Mutating a nanobody against Protein TWIN LOV 1

An arginine on a helix of the target, paired with an aspartate of the nanobody, was the landmark of this site on Protein TWIN LOV 1 from flowering plants. Further arginines and a methionine lay on the same helical stretch, and a loop carrying a glycine and a proline offered a less polar surface nearby. All structures and outcomes here were computed, so the effects on binding, however reasonable they seem, remain unmeasured predictions.

Target sequence, possibly a single domain of the protein: MEPQLGLIENSFDLRYSDLVREALDELPDCFTITDPCICGHPIVFASKGFLKMVGYSKDEVIGRNGRIFQGPETDRRSVMEIREAIREEKAIEISLMNYRKDGTPFWMLFQMCPVFSKDDGRVINFVGVQVPILRKLRLSGNGIVRSEMSFARSWKRSSRDSVQVL

Starting nanobody, 121 residues: QVQLVESGGGSVQAGGSLRLSCAASGVTSSIFNMGWFRQAPGKQREFVAAISSSGDKTYYADSVKGRFTITRDNAKNTMYLQMDSLKPEDTAVYYCNADTYDPGLGASEYWGQGTQVTVSS

Predicted starting complex, target first:
Amino acid sequence: MEPQLGLIENSFDLRYSDLVREALDELPDCFTITDPCICGHPIVFASKGFLKMVGYSKDEVIGRNGRIFQGPETDRRSVMEIREAIREEKAIEISLMNYRKDGTPFWMLFQMCPVFSKDDGRVINFVGVQVPILRKLRLSGNGIVRSEMSFARSWKRSSRDSVQVL
Amino acid sequence: QVQLVESGGGSVQAGGSLRLSCAASGVTSSIFNMGWFRQAPGKQREFVAAISSSGDKTYYADSVKGRFTITRDNAKNTMYLQMDSLKPEDTAVYYCNADTYDPGLGASEYWGQGTQVTVSS
């Protein structure tokens, strides 16, 4: 039995109304929400698209840290940049190699942003959007290859509207 | 169950050298990343160095670049940290860190219990 399970299950449900939760479930995007206020920064929500993309069930993902999707070819520098962004409470956009449950590697564009409490300004969640891409994106100051941008652009618009309903 | 055991810590005068070792046991799959973190009293744990599975990529905190060298011996599942030109500010408990990959379970992170390094002026 996982000792944090009750905290994890209640974290998302207590912070977001039924209406917001239903809206998040209807989004076609691949994303997760984590709670940095719980030890281990566990995933407290995973979209249906995300679960299908990685090949894990909801029960295998909720309560786990997002590191479980890393593997042998995941670049350590990219992981450290994400940890830095979390510590600095900043958004980040970075390509990262992840692994499906069956061991298949895939590149994804990881877009993470903090969600701040209106009451005290502290970070209450991070939202991480994962867009599968064909290969590592080159970020030579000009951004992402255009053919892969359509998914990322669509999510930024949708994510902003949905997350900020609080 | 993966266990990480650090060794090689101790006391040394400033300017001296120490070599830390971290041996991994209980590994049923490959360890793909290993690294060192340290924690001084009253401070947060901070990154020191890391090394990739092949050993061809190494990463260092700015505070230790040029003084510390990380290596690994995959046949022994052992990682080493050569610490040269030690300074009093290097005084800390040094923790070994490793990432393992198991198909079906995903990546896992493990920590050693730490080894003390004390650098006197």

Residues are numbered sequentially along each chain, without an antibody numbering scheme. In the starting model, the landmark arginine, Arg76, formed a salt bridge with the binder's Asp99, and the binder's Glu109 paired with target Arg67 and Arg83. Both acids belonged to CDR3, the nanobody's third binding loop. Each variant was made from, and compared with, the best design up to that point, called the parent sequence.

Variant 1. G106L ranked far lower than the starting design. Gly106 in CDR3 had only grazed the target's Tyr56 and Ile68, and with leucine there the complex could not be modelled with confidence. Glycine takes little room and permits backbone angles that other residues resist, so the loop may have needed its compactness or its flexibility. The parent sequence was unchanged.

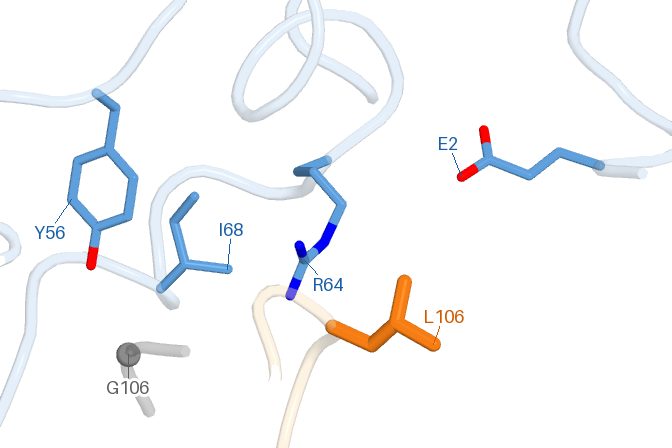
G106L laid onto the parent's pose near target Tyr56, Arg64 and Ile68, with the old side chain in gray, the new one in orange and target residues in blue. The close-ups each come from a single predicted structure, whose polar contacts are dashed; a bond that most other predictions lack is treated as absent in the text.

Variant 2. Y59L ranked higher and became the parent sequence. Tyr59 in CDR2 had hydrogen-bonded to the target's Asp75 while resting against Arg76 and Arg77. Leucine gave up the hydrogen bond but kept the packing, so that bond was evidently dispensable. Arginine has a hydrocarbon stem beneath its charged tip, and a compact nonpolar side chain may have fitted against those stems better than the aromatic ring did.

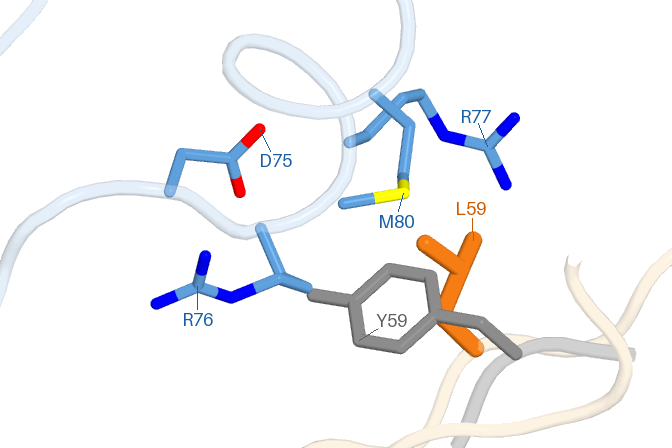
Y59L beside target Asp75, Arg76, Arg77 and Met80.

Variant 3. P103K ranked far higher. Pro103 in CDR3 had made only glancing contact with the target's Lys101, whereas lysine lay against target Asp102 and Gly103. The longer side chain reached more surface, and its positive charge may have suited the nearby aspartate, although no salt bridge was seen. Removing proline could also have relaxed the loop backbone. The parent sequence now carried Y59L+P103K.

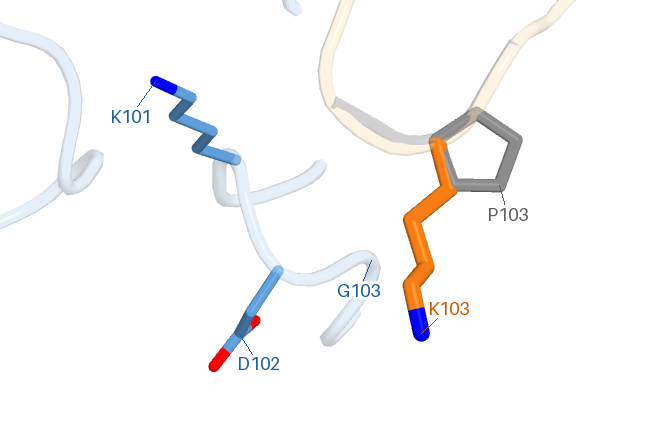
P103K with target Lys101, Asp102 and Gly103.

Variant 4. F32N ranked lower and was dropped. Phe32 in CDR1 had covered the target's Gly71 and Pro72, which asparagine hardly reached. Glycine leaves its backbone exposed and proline presents a nonpolar ring, so together they make a good seat for a flat aromatic group. A small polar amide probably left much of that seat empty.

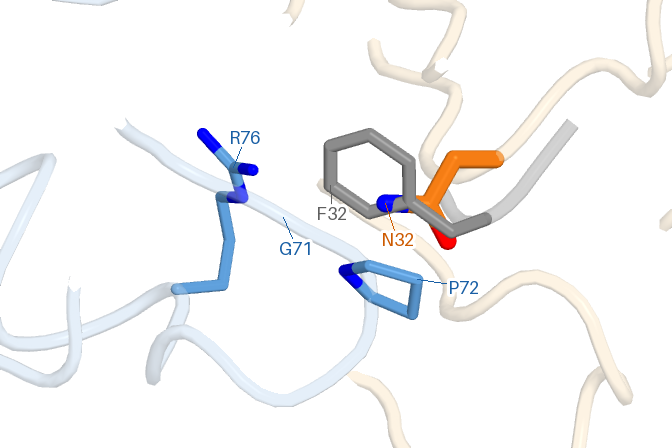
F32N near target Gly71, Pro72 and Arg76.

Variant 5. With Y101L, the design ranked far lower. The binder's Tyr101, in CDR3, had lain against the same Gly71 and Pro72 and also against the target's Tyr99. The leucine variant gave no reliable binding pose. Nonpolar character alone was apparently insufficient, and the breadth of the ring may have been needed to span these residues. Tyrosine stayed.

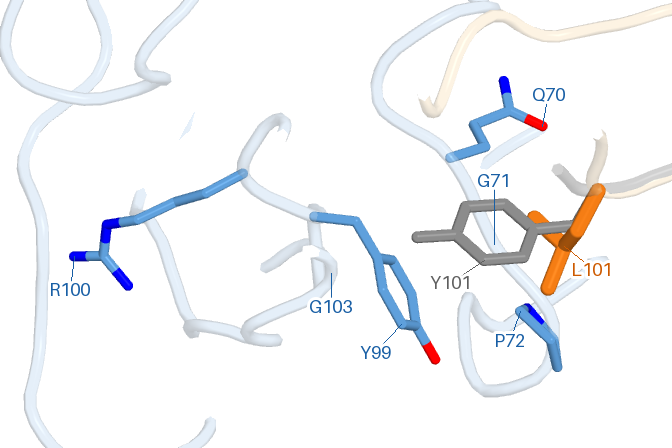
Y101L laid onto the parent's pose, with target residues including Gly71, Pro72 and Tyr99.

Variant 6. A107E also ranked far lower. Ala107 in CDR3 had made a backbone-to-backbone hydrogen bond with the target's Ile68 and nestled against Ile68 and Gln70. With glutamate, the placement of the nanobody became uncertain. Main chains must approach closely to bond in this way, which probably left little space for a long side chain, especially one whose charge needs water or a partner.

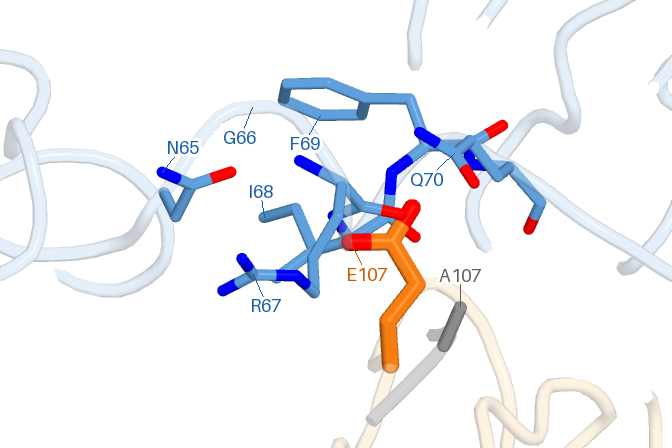
A107E laid onto the parent's pose beside the target stretch from Asn65 to Gln70, including Ile68.

Variant 7. L59R ranked far below the parent sequence. Where leucine had packed against target Arg76 and Arg77, the new arginine only brushed Arg77. The nanobody shifted, and its Asn33 lost contact with Arg76. Repulsion between like charges was a plausible cause, and the damage extended beyond the mutated position.

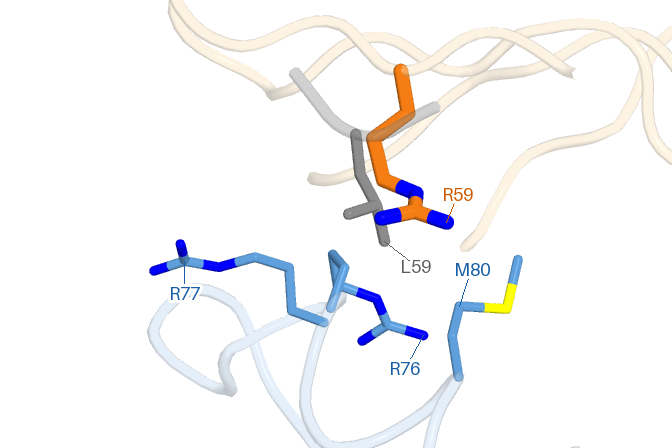
L59R facing target Arg76, Arg77 and Met80.

Variant 8. L59A ranked lower, though by less than the arginine variant. Alanine kept no consistent contact with the target, so leucine's packing on Arg76 and Arg77 was lost. A new hydrogen bond from the binder's Asn97 to Arg76 did not make up the difference. A methyl group was presumably too short to reach the arginine stems, and Leu59 was retained.

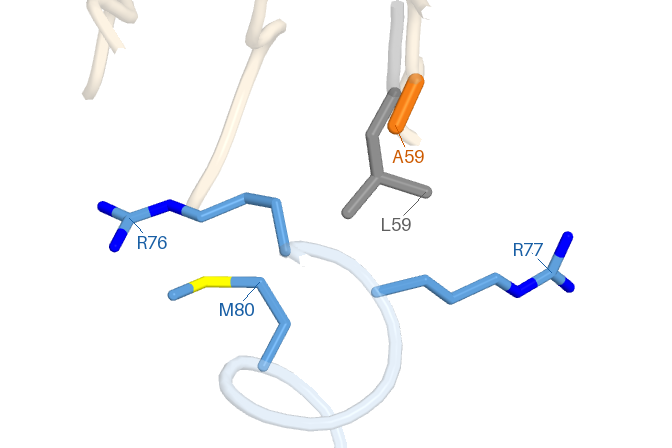
L59A with target Arg76, Arg77 and Met80.

Variant 9. G104I ranked far lower. The backbone of Gly104 in CDR3 had hydrogen-bonded to the backbone of the target's Lys101, and the isoleucine variant yielded no trustworthy pose. Isoleucine branches right beside the main chain, so it may have obstructed this close approach or disfavored the required loop shape.

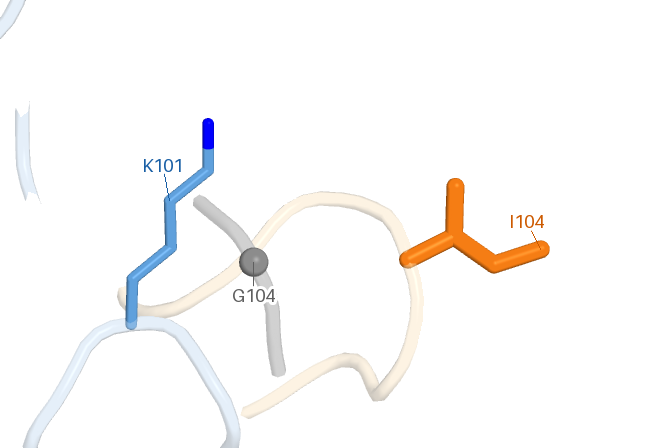
G104I laid onto the parent's pose next to target Lys101.

Variant 10. For F32D, the ranking was far lower. The binder's phenylalanine had rested on target Gly71 and Pro72, and with aspartate no dependable pose emerged. An acid might seem suited to an arginine-rich site, but this particular patch offered no charge to pair with. Aspartate fared worse than the similarly sized asparagine, suggesting that charge added a penalty to the loss of the ring.

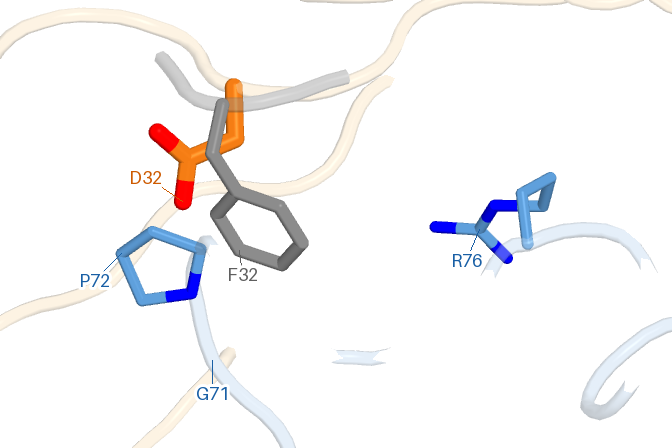
F32D near target Gly71, Pro72 and Arg76.

Variant 11. L105S ranked lower and was not kept. Leu105 in CDR3 had been only marginally in touch with the target's Tyr56 and Arg64, and the same was true of serine. The contacts therefore did not explain the result.

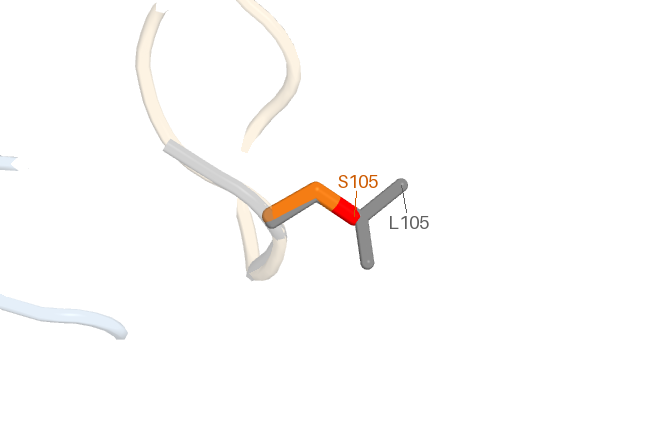
L105S, with no target residue close enough to be drawn.

Variant 12. F32E ranked far lower than the parent sequence. Replacing the ring that covered target Gly71 and Pro72 with glutamate left the binding pose unresolved, as aspartate had. A longer reach did not rescue the acid, which supported the inference that this position needed nonpolar surface.

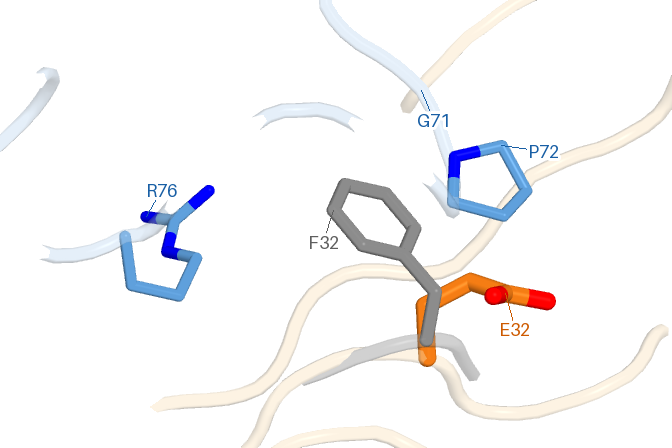
F32E laid onto the parent's pose near target Gly71, Pro72 and Arg76.

Variant 13. G104K ranked far lower too. The parent's glycine had bonded through its backbone to target Lys101, whereas the lysine variant could not be placed with confidence. Like charges might have contributed, but uncharged isoleucine had also fared very poorly. The simpler inference was that the binder's position 104 needed the small size or backbone freedom of glycine.

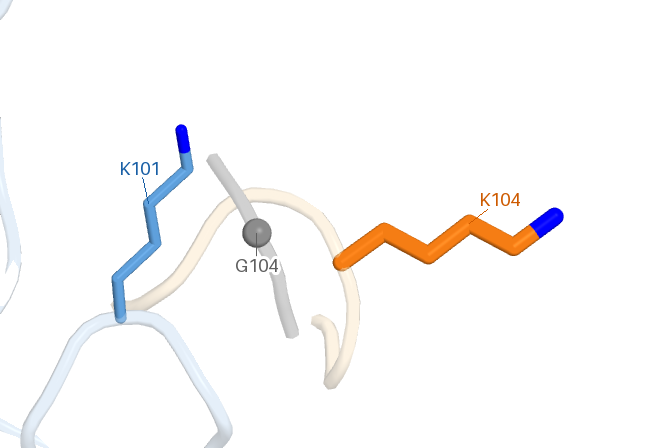
G104K beside target Lys101.

Variant 14. L59Q ranked far lower. Like leucine, glutamine packed against target Arg76 and Arg77, and it even added a hydrogen bond to the backbone of Arg77. These contacts did not account for so large a drop. One possibility was that shielding a polar amide from water cost more than the new bond returned.

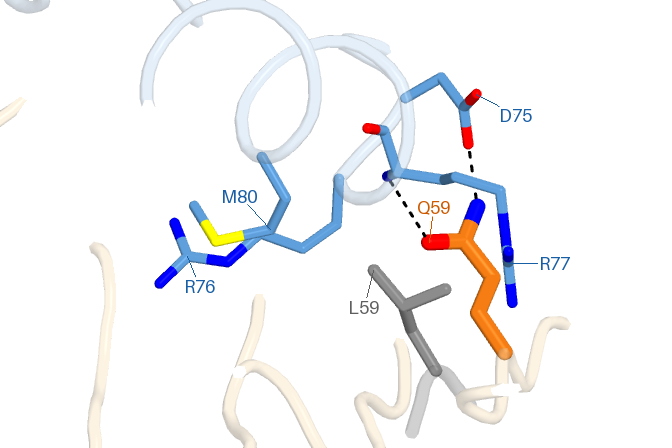
L59Q with target Asp75, Arg76, Arg77 and Met80.

Variant 15. L59K ranked far lower, leaving the parent sequence as it was. Leucine's packing against target Arg76 and Arg77 gave way to a complex with no well-defined pose. Lysine, like arginine, may have been repelled there. Since neutral glutamine also did very poorly, a preference for a nonpolar side chain of moderate size fitted the whole series better than charge alone.

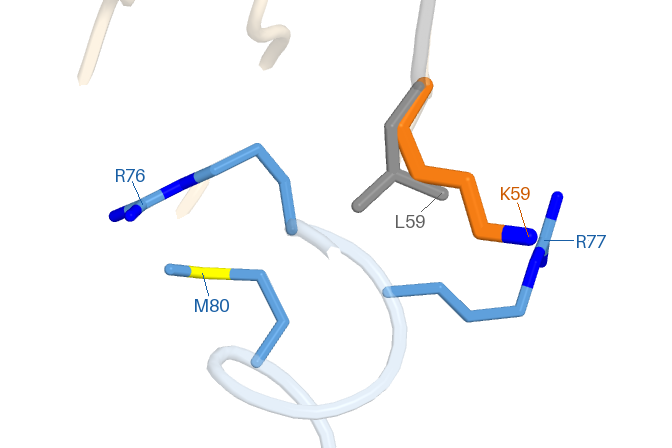
L59K laid onto the parent's pose beside target Arg76, Arg77 and Met80.

The best design overall was Y59L+P103K. It ranked far higher than the starting nanobody, and its predicted interface was of moderate confidence.

Final sequence: QVQLVESGGGSVQAGGSLRLSCAASGVTSSIFNMGWFRQAPGKQREFVAAISSSGDKTLYADSVKGRFTITRDNAKNTMYLQMDSLKPEDTAVYYCNADTYDKGLGASEYWGQGTQVTVSS

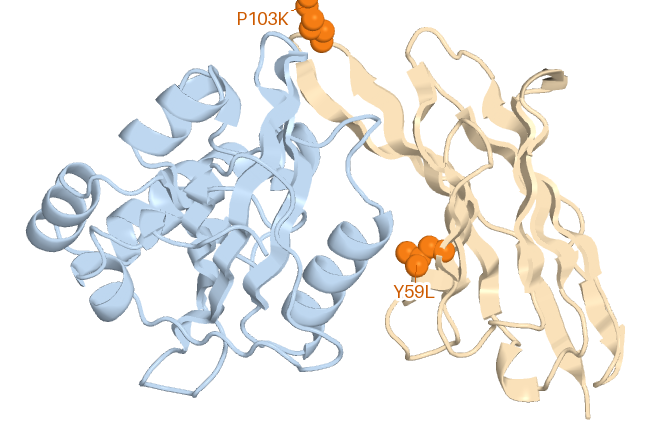
The whole final complex, with the target in pale blue, the binder in pale orange and the side chains changed by Y59L+P103K as orange spheres.

For this target, the predictions favored aromatic rings at binder positions 32 and 101 over the target's Gly71 and Pro72, leucine at 59 against Arg76 and Arg77, and lysine in place of proline at 103, beside target Asp102. They favored keeping CDR3 compact at Gly104, Gly106 and Ala107, where it ran close to the target's Lys101 and Ile68, and keeping Leu105 for reasons that remained unclear. The final model also included salt bridges from binder Asp99 to Arg76 and from Glu109 to Arg67 and Arg83, with binder Asn33 against Arg76 and framework Phe37 and Phe47 against Met80, although no mutation tested these residues. The changes to avoid, according to the predictions, were polar or acidic replacements for Phe32, loss of the ring at 101, a positive, amide or very short side chain at 59, and added bulk at 104, 106 or 107.